# Designing a nanobody against an IS3/IS911 family transposase

The target is an IS3/IS911 family transposase protein from Bacteroidota, possibly a single domain of it.

Target sequence: MINFNSYNDEKKQKKIYIAFKTKVAIEASRERETLSELAKRFEIHPNQISIWKREFLDNAENAFASKNKKEDTDNQVDKLYQKIGQLEMENDFLKKSYLKIKP

Starting nanobody, numbered sequentially along the chain: QVQLVEYGGGSVQAGGYLRLSCVASGSTSSIVWMGWYRQAPGKERELVASIILDGYTNYADSVKGRFTISRDNAKNTVYLQMNSLKPEDTAVYYCAARRFANFDRRYWGQGTQVTVSS

Structure prediction before any mutation:
């Protein structure tokens, strides 16, 4: 079913939804809350949050590898991916420490 | 601004079924989450089911296997199919929507009464 008004709305909605998934994945990567706690707060199934987190982390290196279109757009992208890499390392460290320390 | 209107409430016997629908209008392009809550007399409003934009669903344990949430993007409509209804499902059912820009805020419909008698 094709609807021309719906088509433009769908493109805008798709961009907004991509941003939403990115935000959720970033929050999940910080591991300040368990997956279960995030799922309760977002009212979204924990499996979906886990999938978005994994997709985000698995593809994080692509932003670093995009040097050929790397003019000045890379300043903002580089800062975002520097933050992502920092969060990922903190995530791994805290996750391992949390699992060892918590009874 | 988002407006939500629920349809399909009513009275049925235990073991019966109902289908609720909720039509969203207004600024709907930023809606990323829709769901159904219910509130029985003297109880707090509780999440029943939710669906995100790509179709993934979430259900309260008390309704799993009996209720199905679905979405028709072309009509900005979400449905709740309620099968094998029990008297404890009696409540006012509210449709809700959540937008990306202020995800903690929920837009609510006015609610529709569902009554399940023995």
């Amino acid at each position: 079913m094709i609807n021309f008004n719906s088509y433009n709305d769908e493109k805008k909605q798709k961009k907004i939804y991509i941003a939403f998934k990115t935000k959720v994945a970033i929050e999940a990567s910080r591991e300040r809350e368990t997956l279960s706690e995030l799922a309760k707060r977002f009212e979204i199934h924990p499996n979906q949050i886990s999938i978005w987190k994994r997709e985000f982390l698995d593809n994080a290196e692509n932003a670093f590898a995009s040097k050929n279109k790397k003019e000045d757009t890379d300043n903002q992208v580089d800062k975002l991916y520097q933050k992502i890499g920092q969060l990922e390392m903190e995530n791994d460290f805290l996750k391992k420490s949390y699992l060892k320390i918590k009874p | 601004q988002v407006q939500l209107v629920e349809y399909g409430g009513g009275s049925v016997q235990a073991g019966g079924y109902l289908r609720l629908s909720c039509v969203a209008s207004g600024s709907t392009s930023s809606i990323v989450w829709m769901g159904w809550y219910r509130q029985a007399p003297g109880k707090e409003r509780e999440l029943v089911a939710s669906i995100i934009l790509d179709g993934y669903t979430n259900y309260a344990d008390s309704v799993k296997g009996r209720f199905t949430i679905s979405r028709d993007n072309a009509k900005n409509t979400v449905y709740l199919q309620m099968n094998s209804l029990k008297p404890e499902d009696t409540a006012v059912y509210y449709c809700a929507a959540r937008r990306f820009a202020n995800f903690d805020r929920r837009y609510w419909g006015q609610g529709t009464q569902v009554t399940v008698s023995s």

All structures and outcomes here are computed, not measured in experiments.

## V to I at position 32, D to Q at position 54

Problem: What happens when the binder's V32 in CDR1 and D54 in CDR2 both grow?

Solution: The predicted loss is large. Both still touch the target's Y17, and I32 keeps the contact with target F20, but Q54 lacks aspartate's hydrogen bond to Y17. Binder F100 also leaves target K23. The missing bond may matter, though either change could be responsible.

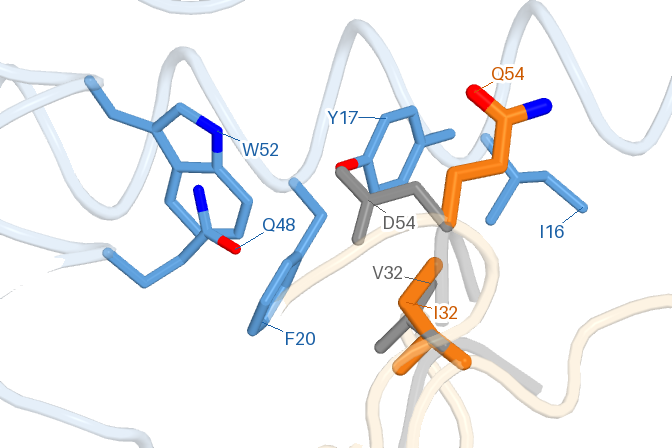
V to I at position 32 and D to Q at position 54 near target Y17 and F20, with old side chains gray, new ones orange and target residues blue. Each close-up shows one of several predicted models, with close polar atoms joined by dashes; the description keeps to bonds found in a majority of the models.

## I to T at position 31

Problem: Does a smaller, polar residue at this CDR1 position make a difference?

Solution: Predicted binding is essentially unchanged. Isoleucine and threonine both only graze the target's Q13, so this side chain probably contributes little. The working design keeps I31.

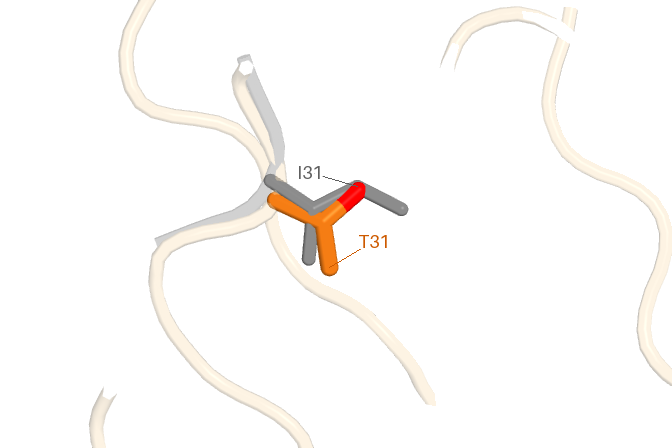
I to T at position 31, with no target residue close enough to show.

## S to D at position 30, F to N at position 103

Problem: How does the binder fare with an acid in CDR1 and an amide in CDR3?

Solution: The variant scores far below the working design, and its placement on the target is uncertain. Binder S30 only brushed the target's I16, whereas F103 lay against target F20 and F42. Losing that aromatic packing is a plausible cause, but the new charge may also contribute.

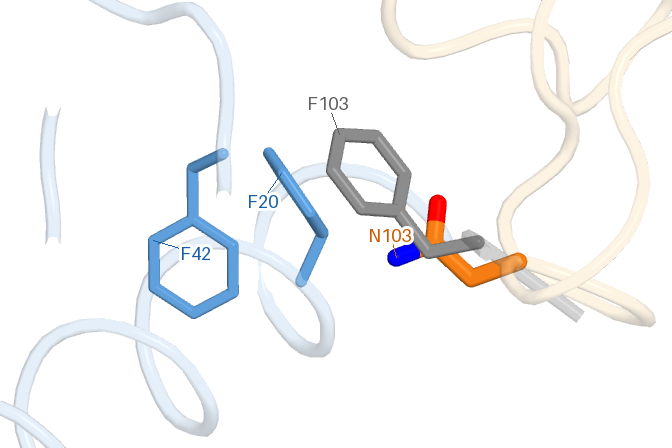
F to N at position 103, overlaid on the earlier pose beside target F20 and F42.

## S to L at position 29

Problem: What does a larger, hydrophobic side chain do here in CDR1?

Solution: It brings a predicted gain. Serine skimmed the target's K12, Q13 and I16, while leucine rests against D9 on the same helix. Its extra reach probably lets it cover more surface, since even charged residues offer carbon atoms to pack against. L29 joins the working design.

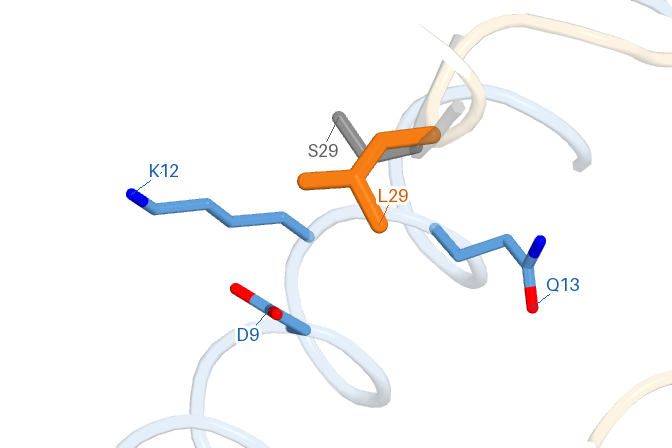
S to L at position 29, near target D9, K12 and Q13.

## Y to L at position 56, R to Q at position 106

Problem: What follows from removing a ring in CDR2 and a positive charge in CDR3?

Solution: Predicted binding is much weaker, with no reliable binding pose. Binder Y56 had covered the target's H45 and Q48, and R106 had formed a salt bridge with target E43. Leucine lacks the flat ring and glutamine the charge, so either could be costly.

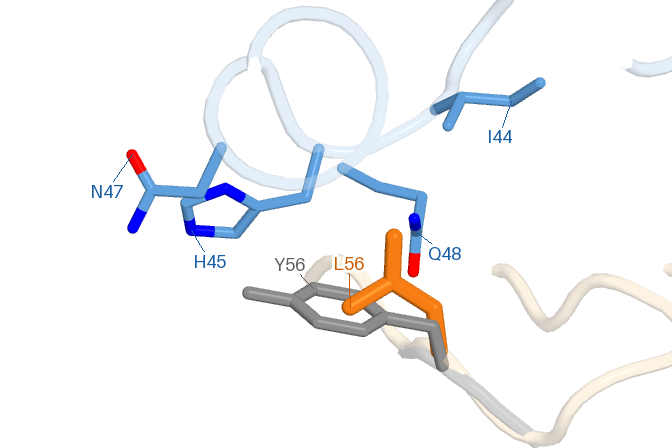
Y to L at position 56, overlaid on the earlier pose near target H45 and Q48.

## A to V at position 101, F to W at position 103

Problem: How does CDR3 respond to bulkier residues?

Solution: The result is a predicted loss. Alanine had no consistent partner, while valine reaches the target's E88, outside the main site. Tryptophan meets target F20 and F42 as phenylalanine did, but binder Y37 stops packing against target E43. The added bulk may shift the fit.

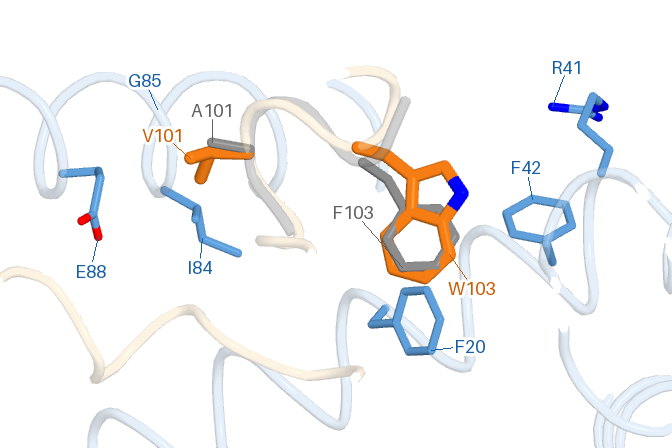
A to V at position 101 and F to W at position 103, with target F20, F42 and E88.

## S to V at position 30

Problem: What if this CDR1 serine becomes branched and hydrophobic?

Solution: Predicted binding is weaker. In the working design, S30 now sits against the target's I16, which valine scarcely reaches. Pairing two hydrophobic residues sounds attractive, but branching next to the backbone may restrict the shape of the loop.

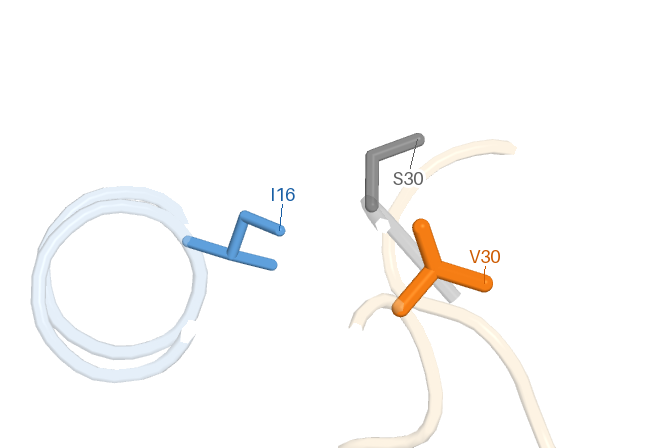
S to V at position 30, beside target I16.

## S to G at position 30, I to L at position 52

Problem: What comes of removing a CDR1 side chain and moving a branch in CDR2?

Solution: This variant scores above the working design. Serine's contact with the target's I16 gives way to hydrogen bonds from the backbones of binder G30 and I31 to target Q13, perhaps because glycine frees the loop. L52 keeps isoleucine's contacts with target I44 and W52 but leaves Q48.

Elsewhere, binder L29 leaves target D9, binder N58 leaves target I44, and binder S50 loses its hydrogen bond to the target's E43 backbone. This comparison cannot divide the credit, and both changes are carried forward.

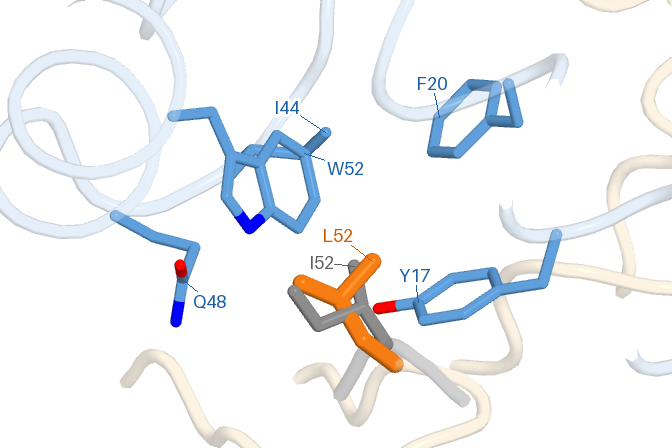
I to L at position 52, near target I44, Q48 and W52.

## I to Q at position 31, W to N at position 33

Problem: How do polar amides fare in place of these hydrophobic CDR1 residues?

Solution: A large predicted loss follows, and the binder has no dependable placement. Binder I31 bonded to the target's Q13 through its backbone, which glutamine could also do. W33 lay against target E43 and hydrogen-bonded to its backbone, making the missing ring the likelier, though unproven, cause.

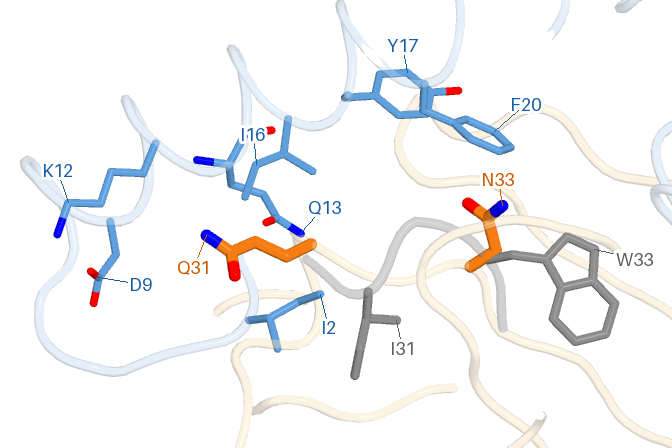
I to Q at position 31 and W to N at position 33, overlaid on the earlier pose with target Q13, Y17 and F20.

## L to I at position 29

Problem: Does the branching of this CDR1 side chain matter?

Solution: The two designs score about level. Leucine now lies along the target's K12, Q13 and I16, and isoleucine trades I16 for D9. The backbone bonds from binder G30 and I31 to target Q13 disappear, so they may be dispensable or offset by the new packing. L29 stays.

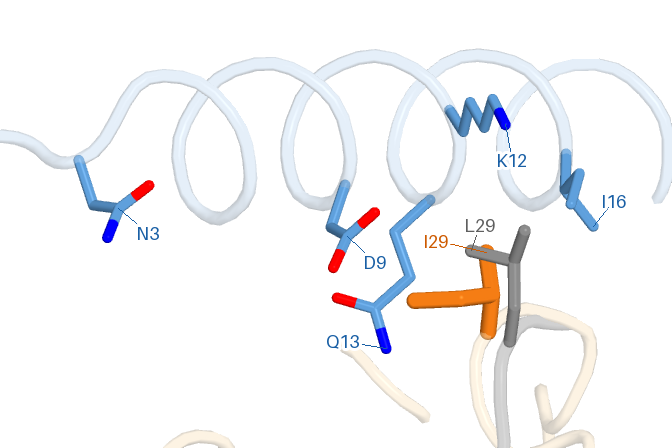
L to I at position 29, beside target D9, K12, Q13 and I16.

## W to Y at position 33, L to F at position 53

Problem: What is the effect of swapping a ring in CDR1 and adding one in CDR2?

Solution: There is no clear predicted gain or loss. Tyrosine still packs against the target's E43, with a hydrogen bond that replaces tryptophan's bond to the backbone. F53 adds target K14 to leucine's partners Q13 and Y17, and binder L52 also reaches Y17. Both rings seem tolerated, though opposing effects could cancel. Neither is kept.

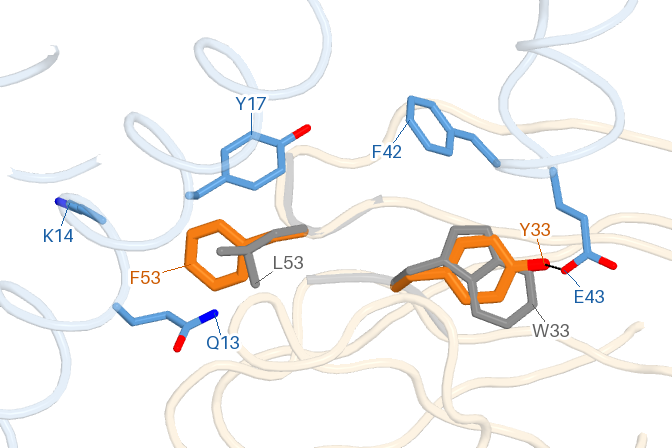
W to Y at position 33 and L to F at position 53, with target Q13, K14, Y17 and E43.

## R to W at position 106

Problem: What happens when a large ring replaces this CDR3 arginine?

Solution: Predicted binding is far weaker. Tryptophan touches the target's E43 but cannot form arginine's salt bridge. Binder R98 loses its own salt bridge to E43, and framework L47 loses contact with it. This glutamate appears to need a positive partner, consistent with the predicted loss in the variant carrying Q106.

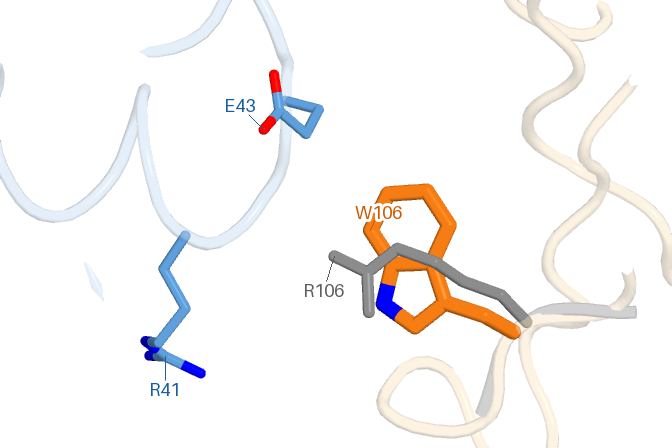
R to W at position 106, near target R41 and E43.

## L to E at position 53, N to T at position 58

Problem: How does CDR2 fare with a new acid and a small hydroxyl residue?

Solution: Predicted binding is stronger. Glutamate preserves leucine's packing against the target's Q13 and Y17 and adds a hydrogen bond to Q13. Threonine meets target H45 as asparagine did, and binder R98 gains a bond to the target's R41 backbone. The new bonds may explain the gain, but neither change is tested alone. Both enter the working design.

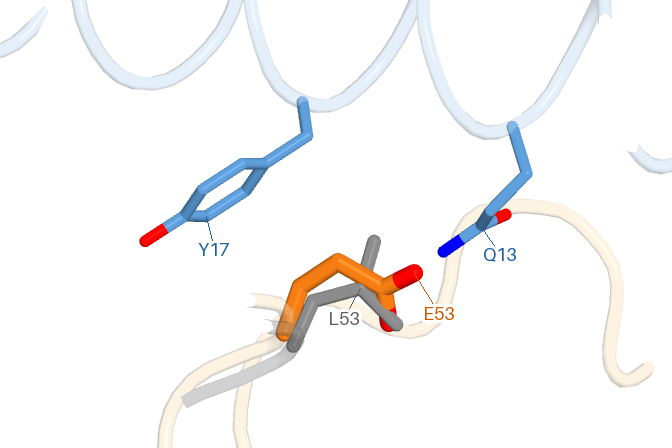
L to E at position 53, beside target Q13 and Y17.

## L to K at position 52

Problem: What does a positive charge do at this CDR2 position?

Solution: It causes a large predicted loss and leaves the pose in doubt. Leucine nestled against the target's I44 and W52, both hydrophobic. Lysine would probably have to shed water there without an opposite charge to compensate.

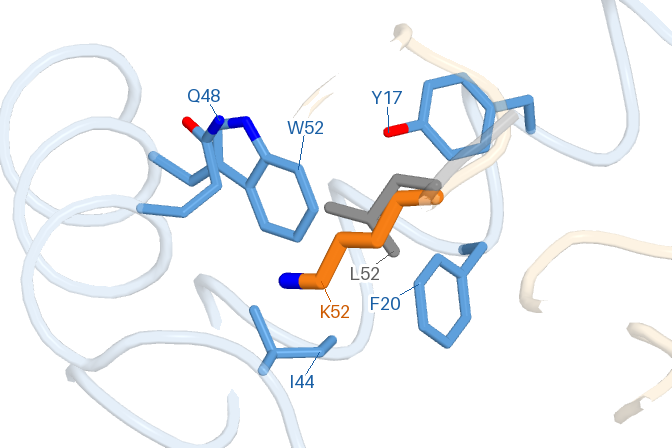
L to K at position 52, overlaid on the earlier pose near target I44 and W52.

## L to Q at position 29, E to V at position 53

Problem: What if CDR1 becomes more polar while CDR2 becomes less so?

Solution: The variant scores below the working design. Leucine's packing along the target's K12, Q13 and I16 becomes only glancing contact with glutamine. Valine keeps target Y17 but gives up glutamate's packing and hydrogen bond with Q13. Both changes seem to loosen the hold on one helix.

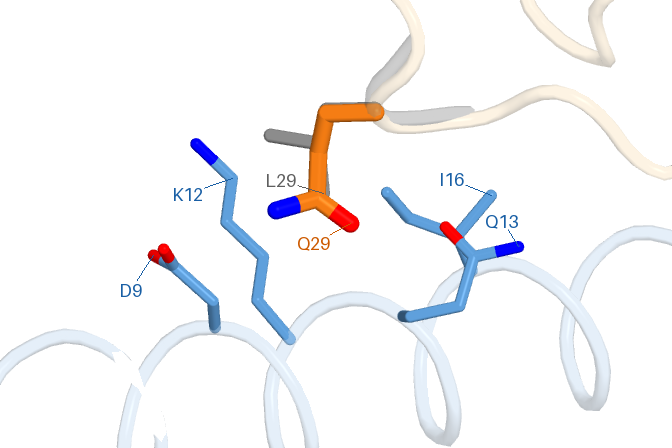
L to Q at position 29, near target D9, K12, Q13 and I16.

## V to K at position 32

Problem: How does a long, charged side chain fare here in CDR1?

Solution: Predicted binding is much weaker, and no trustworthy pose emerges. Valine fitted against the rings of the target's Y17 and F20. Lysine is probably too long and too polar for that spot.

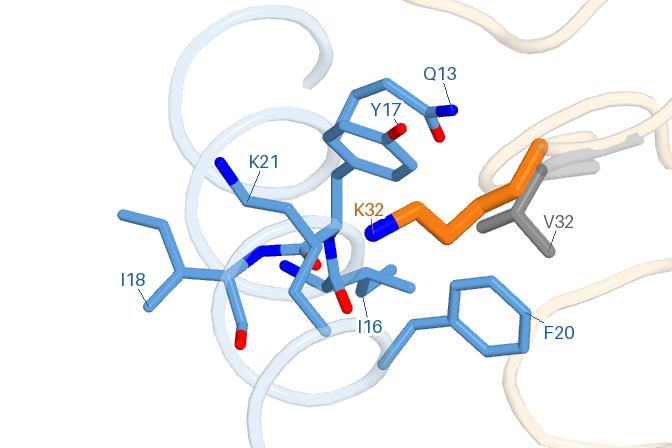
V to K at position 32, overlaid on the earlier pose beside target Y17 and F20.

## G to S at position 30

Problem: What happens when the starting serine returns to CDR1?

Solution: The reversal gives a predicted loss. Serine regains the target's I16 but lacks glycine's backbone bond to Q13. Binder L29 leaves target K12 and I16, and binder E53 loses its bond to Q13. This isolates a benefit of glycine, which may let its neighbours settle better than serine or valine allows.

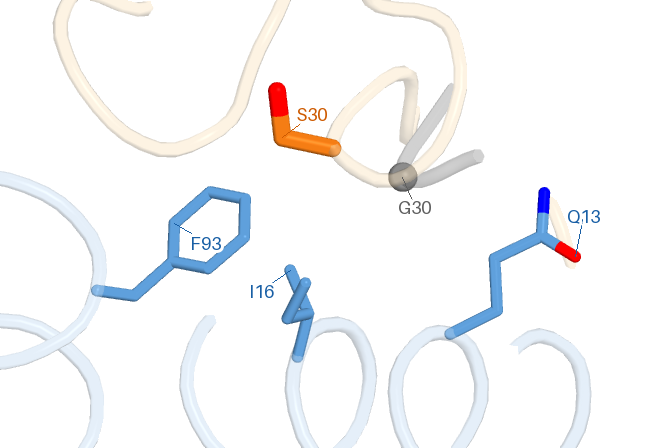
G to S at position 30, near target Q13 and I16.

## L to F at position 52, F to L at position 100

Problem: What results when leucine and phenylalanine trade places between CDR2 and CDR3?

Solution: The variant scores far below the working design and cannot be placed with confidence. A ring at 52 may crowd the target's I44 and W52, where leucine fitted. Leucine at 100 may be too small to span target I16, A19, F20 and K23 as phenylalanine did. Either could account for the loss.

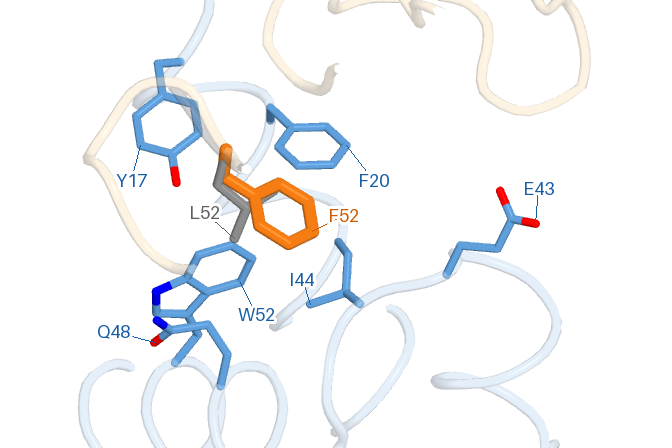
L to F at position 52, overlaid on the earlier pose near target I44 and W52.

## The best design

The best design carries S to L at position 29, S to G at position 30, I to L at position 52, L to E at position 53 and N to T at position 58. Its predicted binding is much stronger than the starting nanobody's, and its interface is modelled with confidence.

Final sequence: QVQLVEYGGGSVQAGGYLRLSCVASGSTLGIVWMGWYRQAPGKERELVASILEDGYTTYADSVKGRFTISRDNAKNTVYLQMNSLKPEDTAVYYCAARRFANFDRRYWGQGTQVTVSS

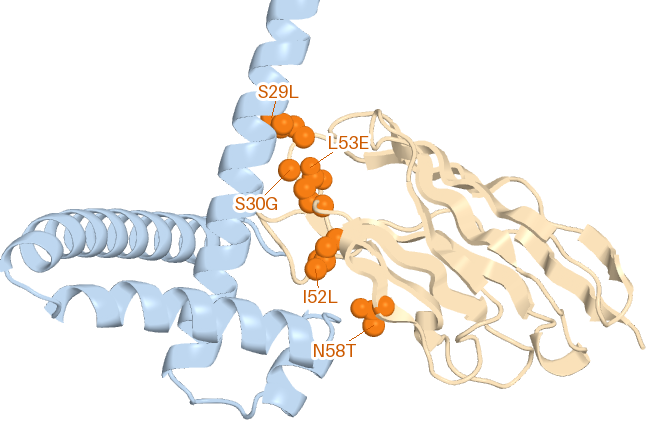
The final complex, with the target pale blue, the binder pale orange and side chains that differ from the start as orange spheres.

## What this target wants

Around the target's E43, the predictions favor positive charge, supplied by binder R98 and R106. The models also place a hydrogen-bonding aromatic residue at binder position 33 and framework Y37 against this glutamate.

On the target's hydrophobic surface, they favor a compact nonpolar residue at binder position 32 against Y17 and F20, and leucine at 52 against I44 and W52. The binder's rings at 56, 100 and 103 look worth keeping, although each is changed only alongside another position.

Along the target helix from D9 to Y17, the predictions favor leucine or isoleucine at binder position 29 and glycine at 30. Binder E53 and D54 offer hydrogen bonds to target Q13 and Y17, with support only from paired changes.

The predictions argue against lysine at binder positions 32 and 52, serine or valine at 30, and giving up the charge at 106. Extra contacts alone do not ensure a predicted gain.